Side-chain swaps in a minibinder against an aryl carrier domain

The target was an aryl carrier domain from Corynebacterium, possibly one part of a larger protein. The site was a mostly helical surface on which hydrophobic side chains lay among polar and acidic ones.

Target sequence: MTYQQSIILHFLSDLFDDEVQPGDNFIDLGGNSITALALEEQLAQKGIQVSINEILSEPIGEWGKRDA

Starting binder, 93 residues: SGLTLIEKYFIAYVWAVALQNGDDDDEEINVDIELNADDGVSLEQLAEAVKKDPDLLDRFEKIADQLKKGKYAKRAKKAAKRVIKKIKKLAKQ

The predicted pose of the binder on its target:
């Protein structure tokens, strides 16, 4: 688990008031497309680049890897 | 590097459509929805953007092609194709 991933998981655990795991999905935790837009901006303000598409579709542990 | 605001709005709209519609392959997808956001995201807003920048359609199609990984991706890709089809129709008016 990277430093960035640990920051993301901590932030999300506070957001959802629950322990969030790398295998979890944002939608299943109660997120939606509007909260994903807000989350992308909040993470960007922390210097963390995760796209809205990653937030909505990929397990949290996969965020920010940019396979390009 | 990242997506433009209008591309992010497209993604948000697509996912809202996908989650409001069933996962049945035979079922018609309703793409005419309203997002309850502070600024709002609408199909008309997306179509107007495409009228002003026709290259935006190609970018929307590329985004749709990237919807292949993760949970709900198949549903989201189906919704994206229908949303693009409707945007094309509205942009020609």
């Amino acid at each position: 688990m990277t430093y960035q991933q640990s920051i993301i998981l901590h932030f999300l655990s506070d957001l959802f008031d629950d322990e969030v795991q790398p295998g979890d999905n944002f939608i299943d935790l109660g997120g939606n497309s509007i909260t994903a837009l807000a989350l992308e901006e909040q993470l960007a303000q922390k210097g963390i680049q995760v796209s809205i598409n990653e937030i909505l579709s990929e397990p949290i542990g996969e965020w920010g890897k940019r396979d390009a | 590097s990242g997506l433009t605001l209008i591309e992010k709005y497209f993604i948000a709209y697509v996912w809202a459509v996908a989650l409001q519609n069933g996962d049945d392959d035979d079922e018609e997808i309703n793409v005419d929805i309203e997002l309850n956001a502070d600024d709002g995201v609408s199909l008309e807003q997306l179509a107007e953007a495409v009228k002003k920048d026709p290259d935006l359609l190609d970018r929307f199609e590329k985004i749709a092609d990237q919807l292949k990984k993760g949970k709900y991706a198949k549903r989201a890709k189906k919704a994206a194709k229908r949303v693009i089809k409707k945007i094309k129709k509205l942009a020609k008016q």

All structures were predicted, and every statement about binding rests on scores computed from them rather than on measurement.

In the starting model, the binder's first helix supplied Lys8, Ile11, Ala12, Trp15 and Leu19, which lay across the target's Ile27, Ser33, Leu37, Glu40, Ile52, Asn53, Leu56 and Ser57. Leu35, on a binder strand, met the target's Ile34, and a binder loop presented Lys69, Lys71 and Tyr72 to the region around the target's Asp28 and Glu58. All swaps were in the binder. Each mutant was built from and compared with the incumbent, the best design up to that point.

(1) Tryptophan 15 to tyrosine, leucine 19 to phenylalanine and leucine 35 to phenylalanine together left computed binding about level. Tyr15 still rested on the target's Leu56 and Ser57 but lacked the tryptophan's hydrogen bond to Asn53. Phe19 kept the contact with the target's Ile27, Phe35 reached Ser33 as well as Ile34, and the binder's Ala16 gained a backbone hydrogen bond to that serine. Gains and losses may have cancelled, and the starting design remained the incumbent.

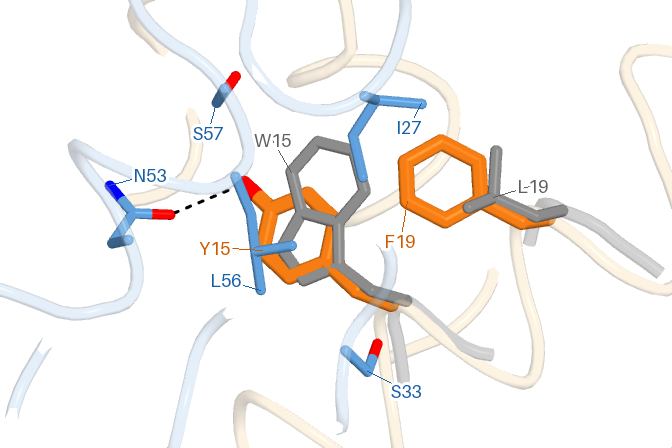
Tryptophan 15 to tyrosine and leucine 19 to phenylalanine near the target's Ile27, Asn53, Leu56 and Ser57, with old side chains gray, new ones orange and target residues blue. Throughout, dashed lines are the polar contacts of just the one model drawn; some don't hold up in repeat predictions, and the text doesn't count them.

(2) Swapping lysine 8 to arginine made no appreciable difference to the score. Both side chains formed a salt bridge from the first helix to the target's Glu40, although arginine leaned on Leu37 in place of Ile52. Either long, positive side chain apparently suited this acidic spot. Lysine was retained.

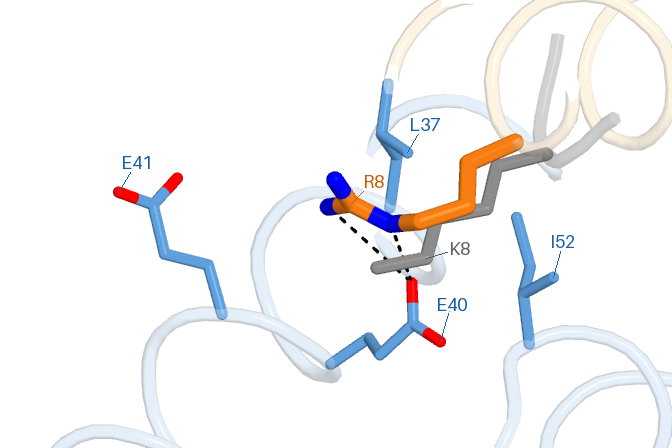
Lysine 8 to arginine, with the target's Leu37, Glu40 and Ile52.

(3) The mutant combining alanine 12 to valine with tryptophan 15 to leucine was predicted to bind far worse and was discarded. It could not be placed confidently on the target. Ala12 had sat against the target's Leu37, with a backbone hydrogen bond to Ser33, while Trp15 had covered Leu56 and Ser57. Leucine has neither the broad ring nor the donor that bonded to the target's Asn53, but this mutant alone could not separate the two swaps.

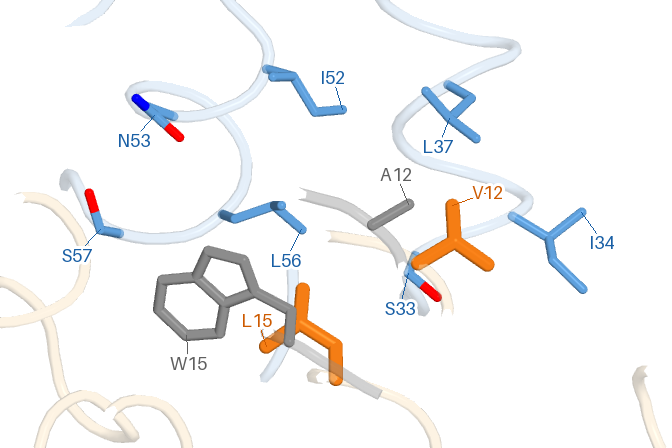
Alanine 12 to valine and tryptophan 15 to leucine, with the target's Ser33, Leu37, Asn53 and Leu56.

(4) With glutamine 66 to phenylalanine and lysine 71 to histidine, computed binding went down sharply. No reliable complex emerged, and neither swap was kept. Gln66, in the third helix, had only grazed the target's Asn53, whereas Lys71 had made a salt bridge to Asp28 and a main-chain hydrogen bond to Ser57. Histidine is shorter and mostly uncharged, so loss of the bridge was a plausible, unproven cause.

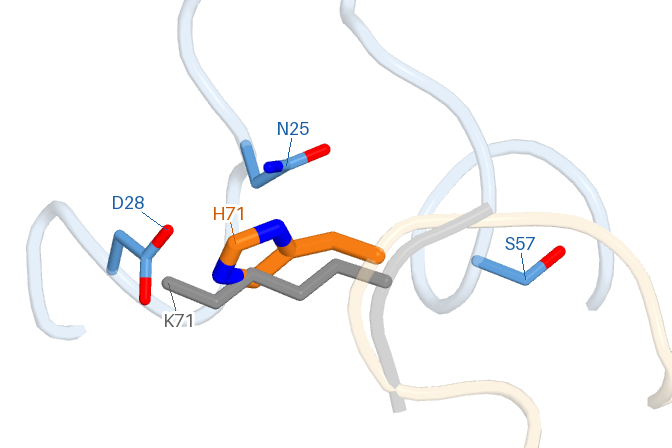
Lysine 71 to histidine, with the target's Asn25, Asp28 and Ser57.

(5) Lysine 8 to threonine, lysine 69 to proline and lysine 71 to arginine were jointly predicted to impair binding severely. The binder's position became uncertain, and the mutant was dropped. The lysines had paired with the target's Glu40, Glu58 and Asp28, respectively. Only arginine preserved a charge, and proline could also have distorted the loop.

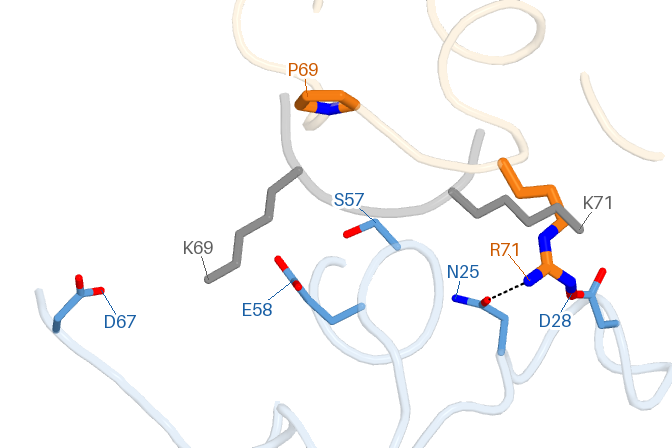
Lysine 69 to proline and lysine 71 to arginine, with the target's Asp28, Ser57 and Glu58.

(6) Glycine 22 to proline with aspartate 32 to asparagine was superior by the score and became the incumbent. Neither loop position held a persistent target contact before or after, but the binder's Ile33 now packed against the target's Ile34. A stiffer loop or one less negative charge might have settled the strand, although the effect was indirect and belonged to the pair.

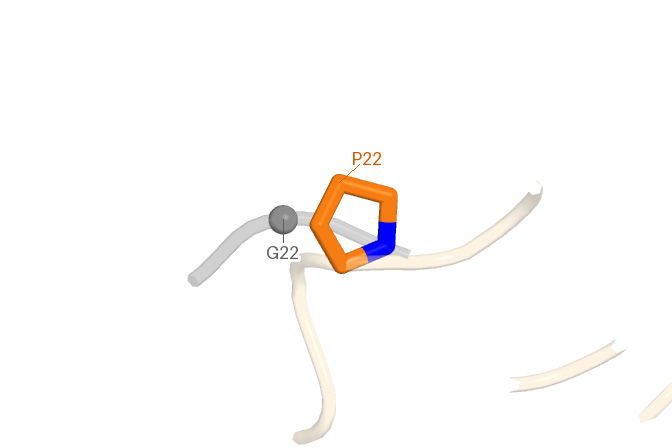
Glycine 22 to proline, with no target residue near enough to draw.

(7) Isoleucine 33 to phenylalanine plus glycine 70 to asparagine was predicted to bind much worse than the new incumbent, which stood. The model gave no dependable arrangement of the two chains. A ring may have fitted poorly where the binder's Ile33 met the target's Ile34. Alternatively, the loop may have needed the flexibility of Gly70, which itself only brushed the target's Ser57.

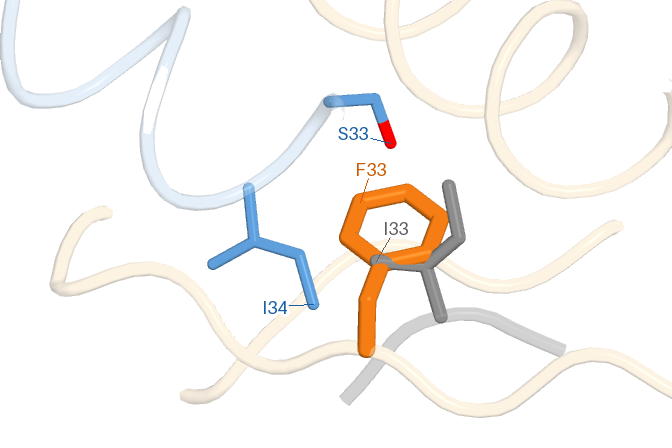
Isoleucine 33 to phenylalanine, with the target's Ser33 and Ile34.

(8) Computed binding went down steeply for alanine 16 to serine, isoleucine 63 to proline and tyrosine 72 to histidine. This mutant also lacked a trustworthy pose and was set aside. Ala16 had made a backbone hydrogen bond to the target's Ser33, and Tyr72 had packed against Ile27 while hydrogen bonding to Asp28. Ile63 had scarcely reached the target's Asn53, but proline there could have disrupted the third helix. No single swap could be blamed.

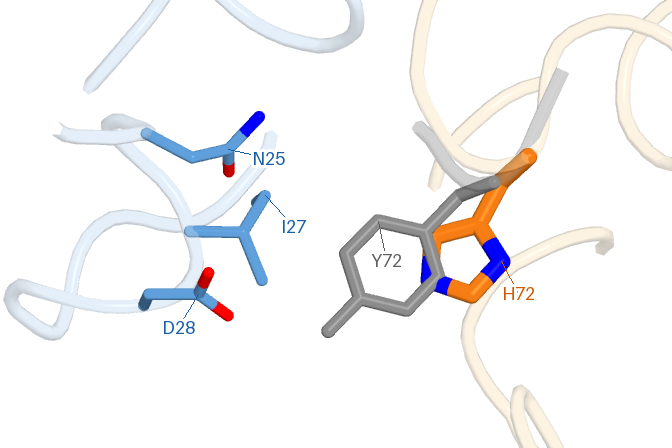
Tyrosine 72 to histidine, with the target's Asn25, Ile27 and Asp28.

(9) Tyrosine 72 to aspartate, on its own, was predicted to impair binding greatly and was rejected. No confident complex remained. Aspartate removed the ring that had lain on the target's Ile27 and replaced the hydrogen-bond donor to Asp28 with a like charge. Lost packing and repulsion probably both contributed.

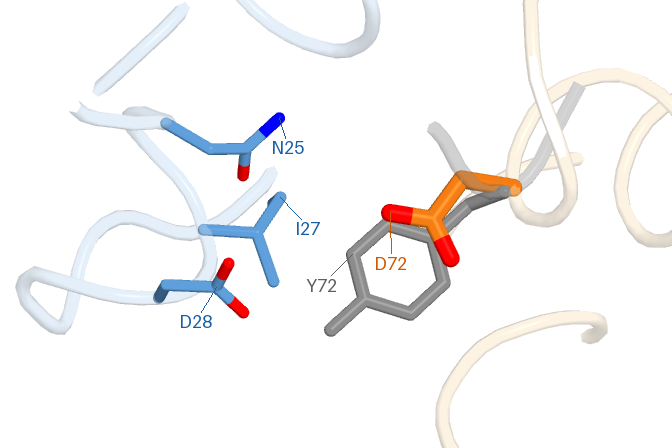
Tyrosine 72 to aspartate, laid onto the incumbent's pose, with the target's Asn25, Ile27 and Asp28.

(10) The pair glutamate 34 to serine and lysine 71 to asparagine was far inferior by the score. Its placement was unresolved, and the incumbent stayed. The binder's Glu34 had been marginal to the target's Ile34, so the likelier cause was that neutral Asn71 could not form a salt bridge with the target's Asp28.

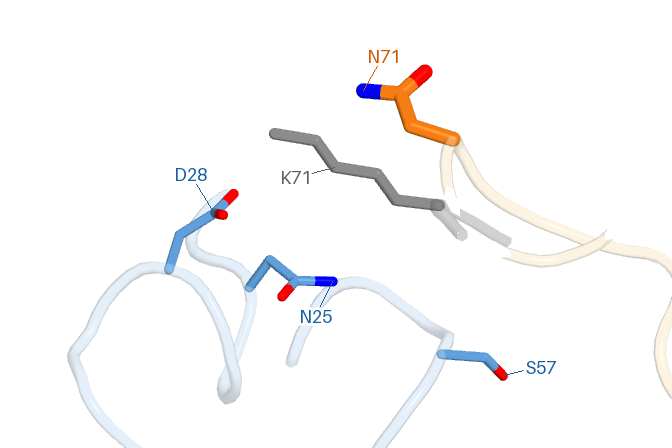
Lysine 71 to asparagine, laid onto the incumbent's pose, with the target's Asn25, Asp28 and Ser57.

(11) Alanine 12 to valine alone was predicted to improve binding and was carried forward. Valine kept the backbone hydrogen bond to the target's Ser33 and packed against that residue as well as Leu37, presumably filling space that alanine left open. The binder's Trp15, Leu35 and Leu67 gained contacts with the target's Ile27, Leu37 and Asn53, respectively, while Lys8 lost its packing on Glu40 but kept the salt bridge. This pointed to Leu15 as the liability in mutant 3, although the backgrounds differed.

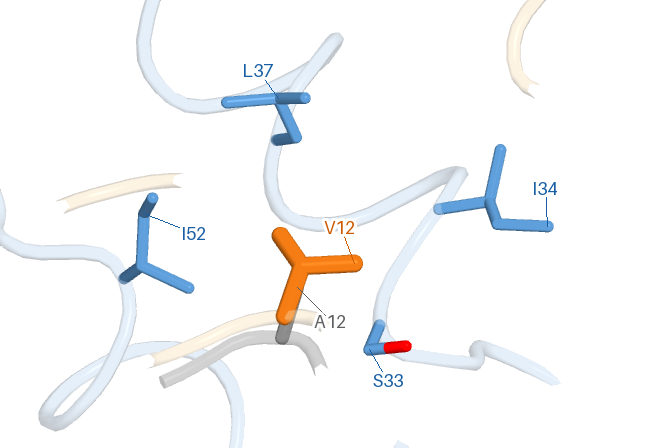
Alanine 12 to valine, with the target's Ser33, Ile34, Leu37 and Ile52.

(12) After arginine 82 to glutamine, computed binding went down, so arginine was kept. Neither residue engaged the target steadily from this position in the fourth helix. Nevertheless, the binder's Trp15, Ile33 and Leu35 lost contacts with the target's Ile27, Ile34 and Leu37, respectively. How the change reached the interface was unclear.

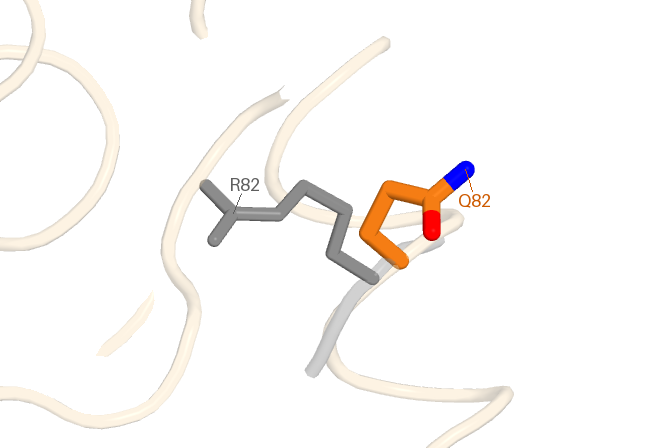
Arginine 82 to glutamine, with no target residue within drawing range.

(13) A mutant carrying valine 41 to isoleucine, glutamine 45 to glycine and glutamate 48 to alanine was predicted to bind better and replaced the incumbent. These positions, in the second strand and second helix, had no lasting target contact in either design. The contacts therefore did not explain the gain, and no swap could be credited individually.

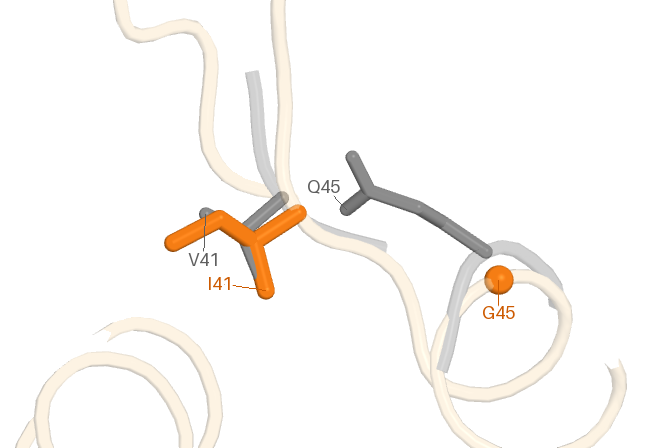
Valine 41 to isoleucine and glutamine 45 to glycine, with no target residue close enough to show.

(14) Valine 12 to serine, tryptophan 15 to lysine and lysine 69 to glycine gave a mutant far inferior by the score. It found no convincing pose and was not kept. Polar side chains replaced those that had covered the target's Leu37, Ile27 and Leu56, and glycine could not maintain the salt bridge to Glu58. Any of these losses might have mattered.

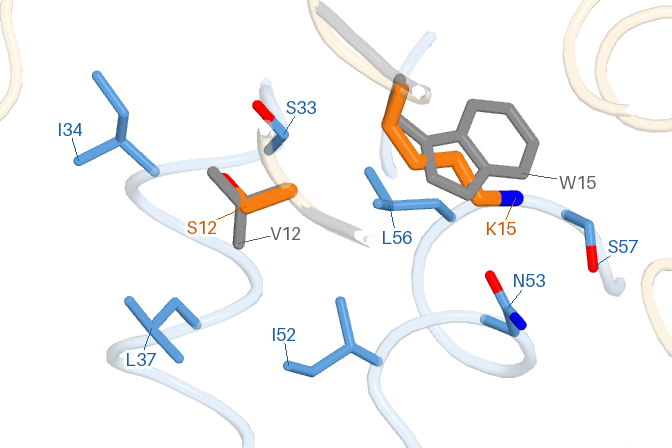
Valine 12 to serine and tryptophan 15 to lysine, laid onto the incumbent's pose, with the target's Ser33, Leu37, Asn53 and Leu56.

(15) Aspartate 39 to glutamate left predicted binding essentially unchanged and was not adopted. The swap preserved the charge at a second-strand position that had no regular contact with the target.

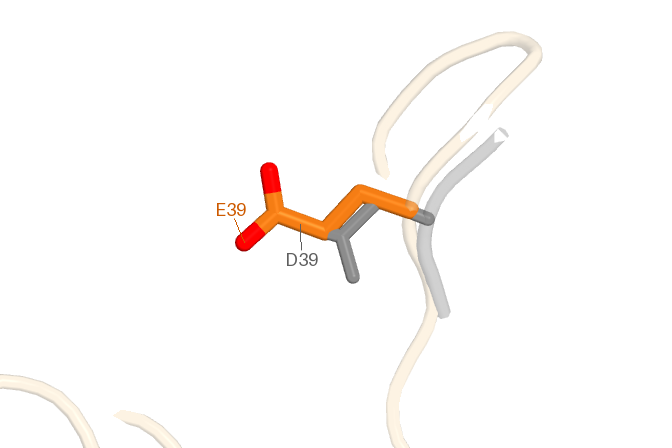
Aspartate 39 to glutamate, with no target residue near enough to include.

(16) Leucine 5 to lysine, valine 12 to alanine and glutamate 27 to aspartate were together predicted to impair binding heavily, and the incumbent held. Ala12 kept its backbone bond to the target's Ser33 and its contact with Leu37, but no longer packed against the serine. The binder's Trp15 and Leu67 lost the target's Ile27 and Asn53, and Lys8 packed on Glu40 instead of Ile52. This largely reversed the changes in mutant 11, supporting a role for valine. Binder positions 5 and 27 made no stable target contact but may have contributed indirectly.

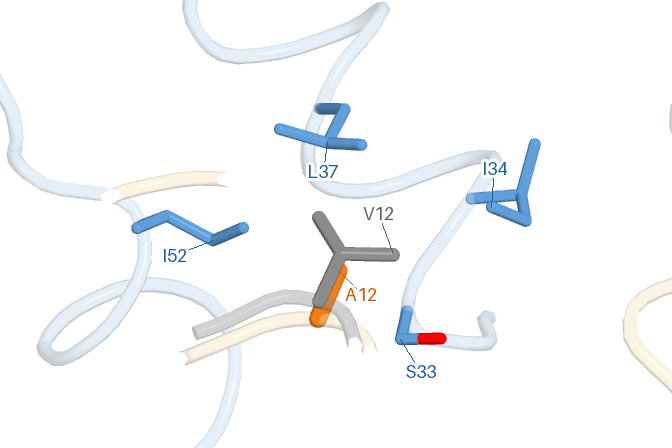
Valine 12 to alanine, with the target's Ser33, Ile34, Leu37 and Ile52.

(17) The combination of serine 1 to phenylalanine and isoleucine 33 to valine was predicted to bind far worse and was abandoned. Ser1 had lightly touched the target's Gln49, and Phe1 found no consistent partner. Val33 still met the target's Ile34, and the binder's Lys8 gained a contact with Leu37. Such small differences did not account for so large a fall.

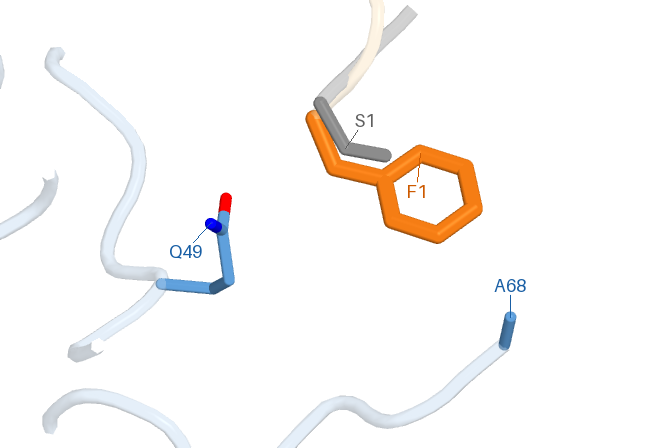
Serine 1 to phenylalanine, with the target's Gln49 and Ala68.

(18) With valine 12 to tyrosine, lysine 69 to leucine and lysine 71 to tyrosine, computed binding went down by a wide margin. The complex could not be modelled with confidence, and the swaps were discarded. Tyrosine may have been too bulky for the space beside the target's Ser33 and Leu37, but the charges that paired with its Glu58 and Asp28 were also gone.

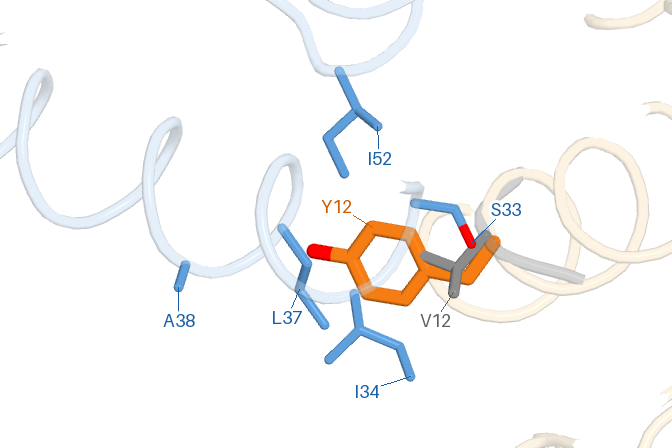
Valine 12 to tyrosine, laid onto the incumbent's pose, with the target's Ser33, Ile34, Leu37 and Ala38.

Mutant 13 was the best design overall, with a confidently modelled interface and far better predicted binding than the start. It carried Val12, Pro22, Asn32, Ile41, Gly45 and Ala48, of which only Val12 touched the target steadily.

Final sequence: SGLTLIEKYFIVYVWAVALQNPDDDDEEINVNIELNADDGISLEGLAAAVKKDPDLLDRFEKIADQLKKGKYAKRAKKAAKRVIKKIKKLAKQ

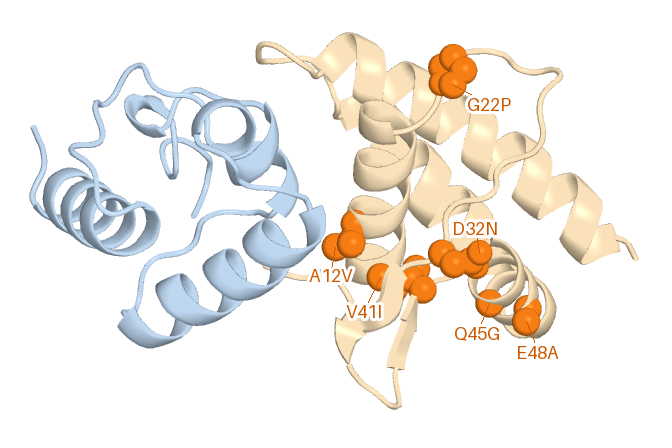
The final complex, with the target pale blue, the binder pale orange and side chains that differ from the start as orange spheres.

The predictions favored a hydrophobic binder face bordered by positive charges. On the first helix, they favored valine over alanine at position 12, against the target's Ser33 and Leu37, and an aromatic residue at 15, over Leu56 and Ser57. Tryptophan there also bonded to the target's Asn53, while tyrosine was tolerated in one combination. The binder's Ile11, Leu19, Ile33 and Leu35 extended the nonpolar cover over the target's Ile52, Ile27 and Ile34. Lysine or arginine at binder position 8 suited the target's Glu40, and in the loop Lys69 paired with Glu58, Lys71 with Asp28, and Tyr72 with Ile27 and Asp28.

The clearest things to avoid, by these predictions, were aspartate at binder position 72 and, less severely, glutamine in place of the outlying Arg82. Every mutant that replaced Lys69 or Lys71, made position 15 non-aromatic or changed Ile33 also scored far worse, although those swaps always came with others and their separate costs remained unknown.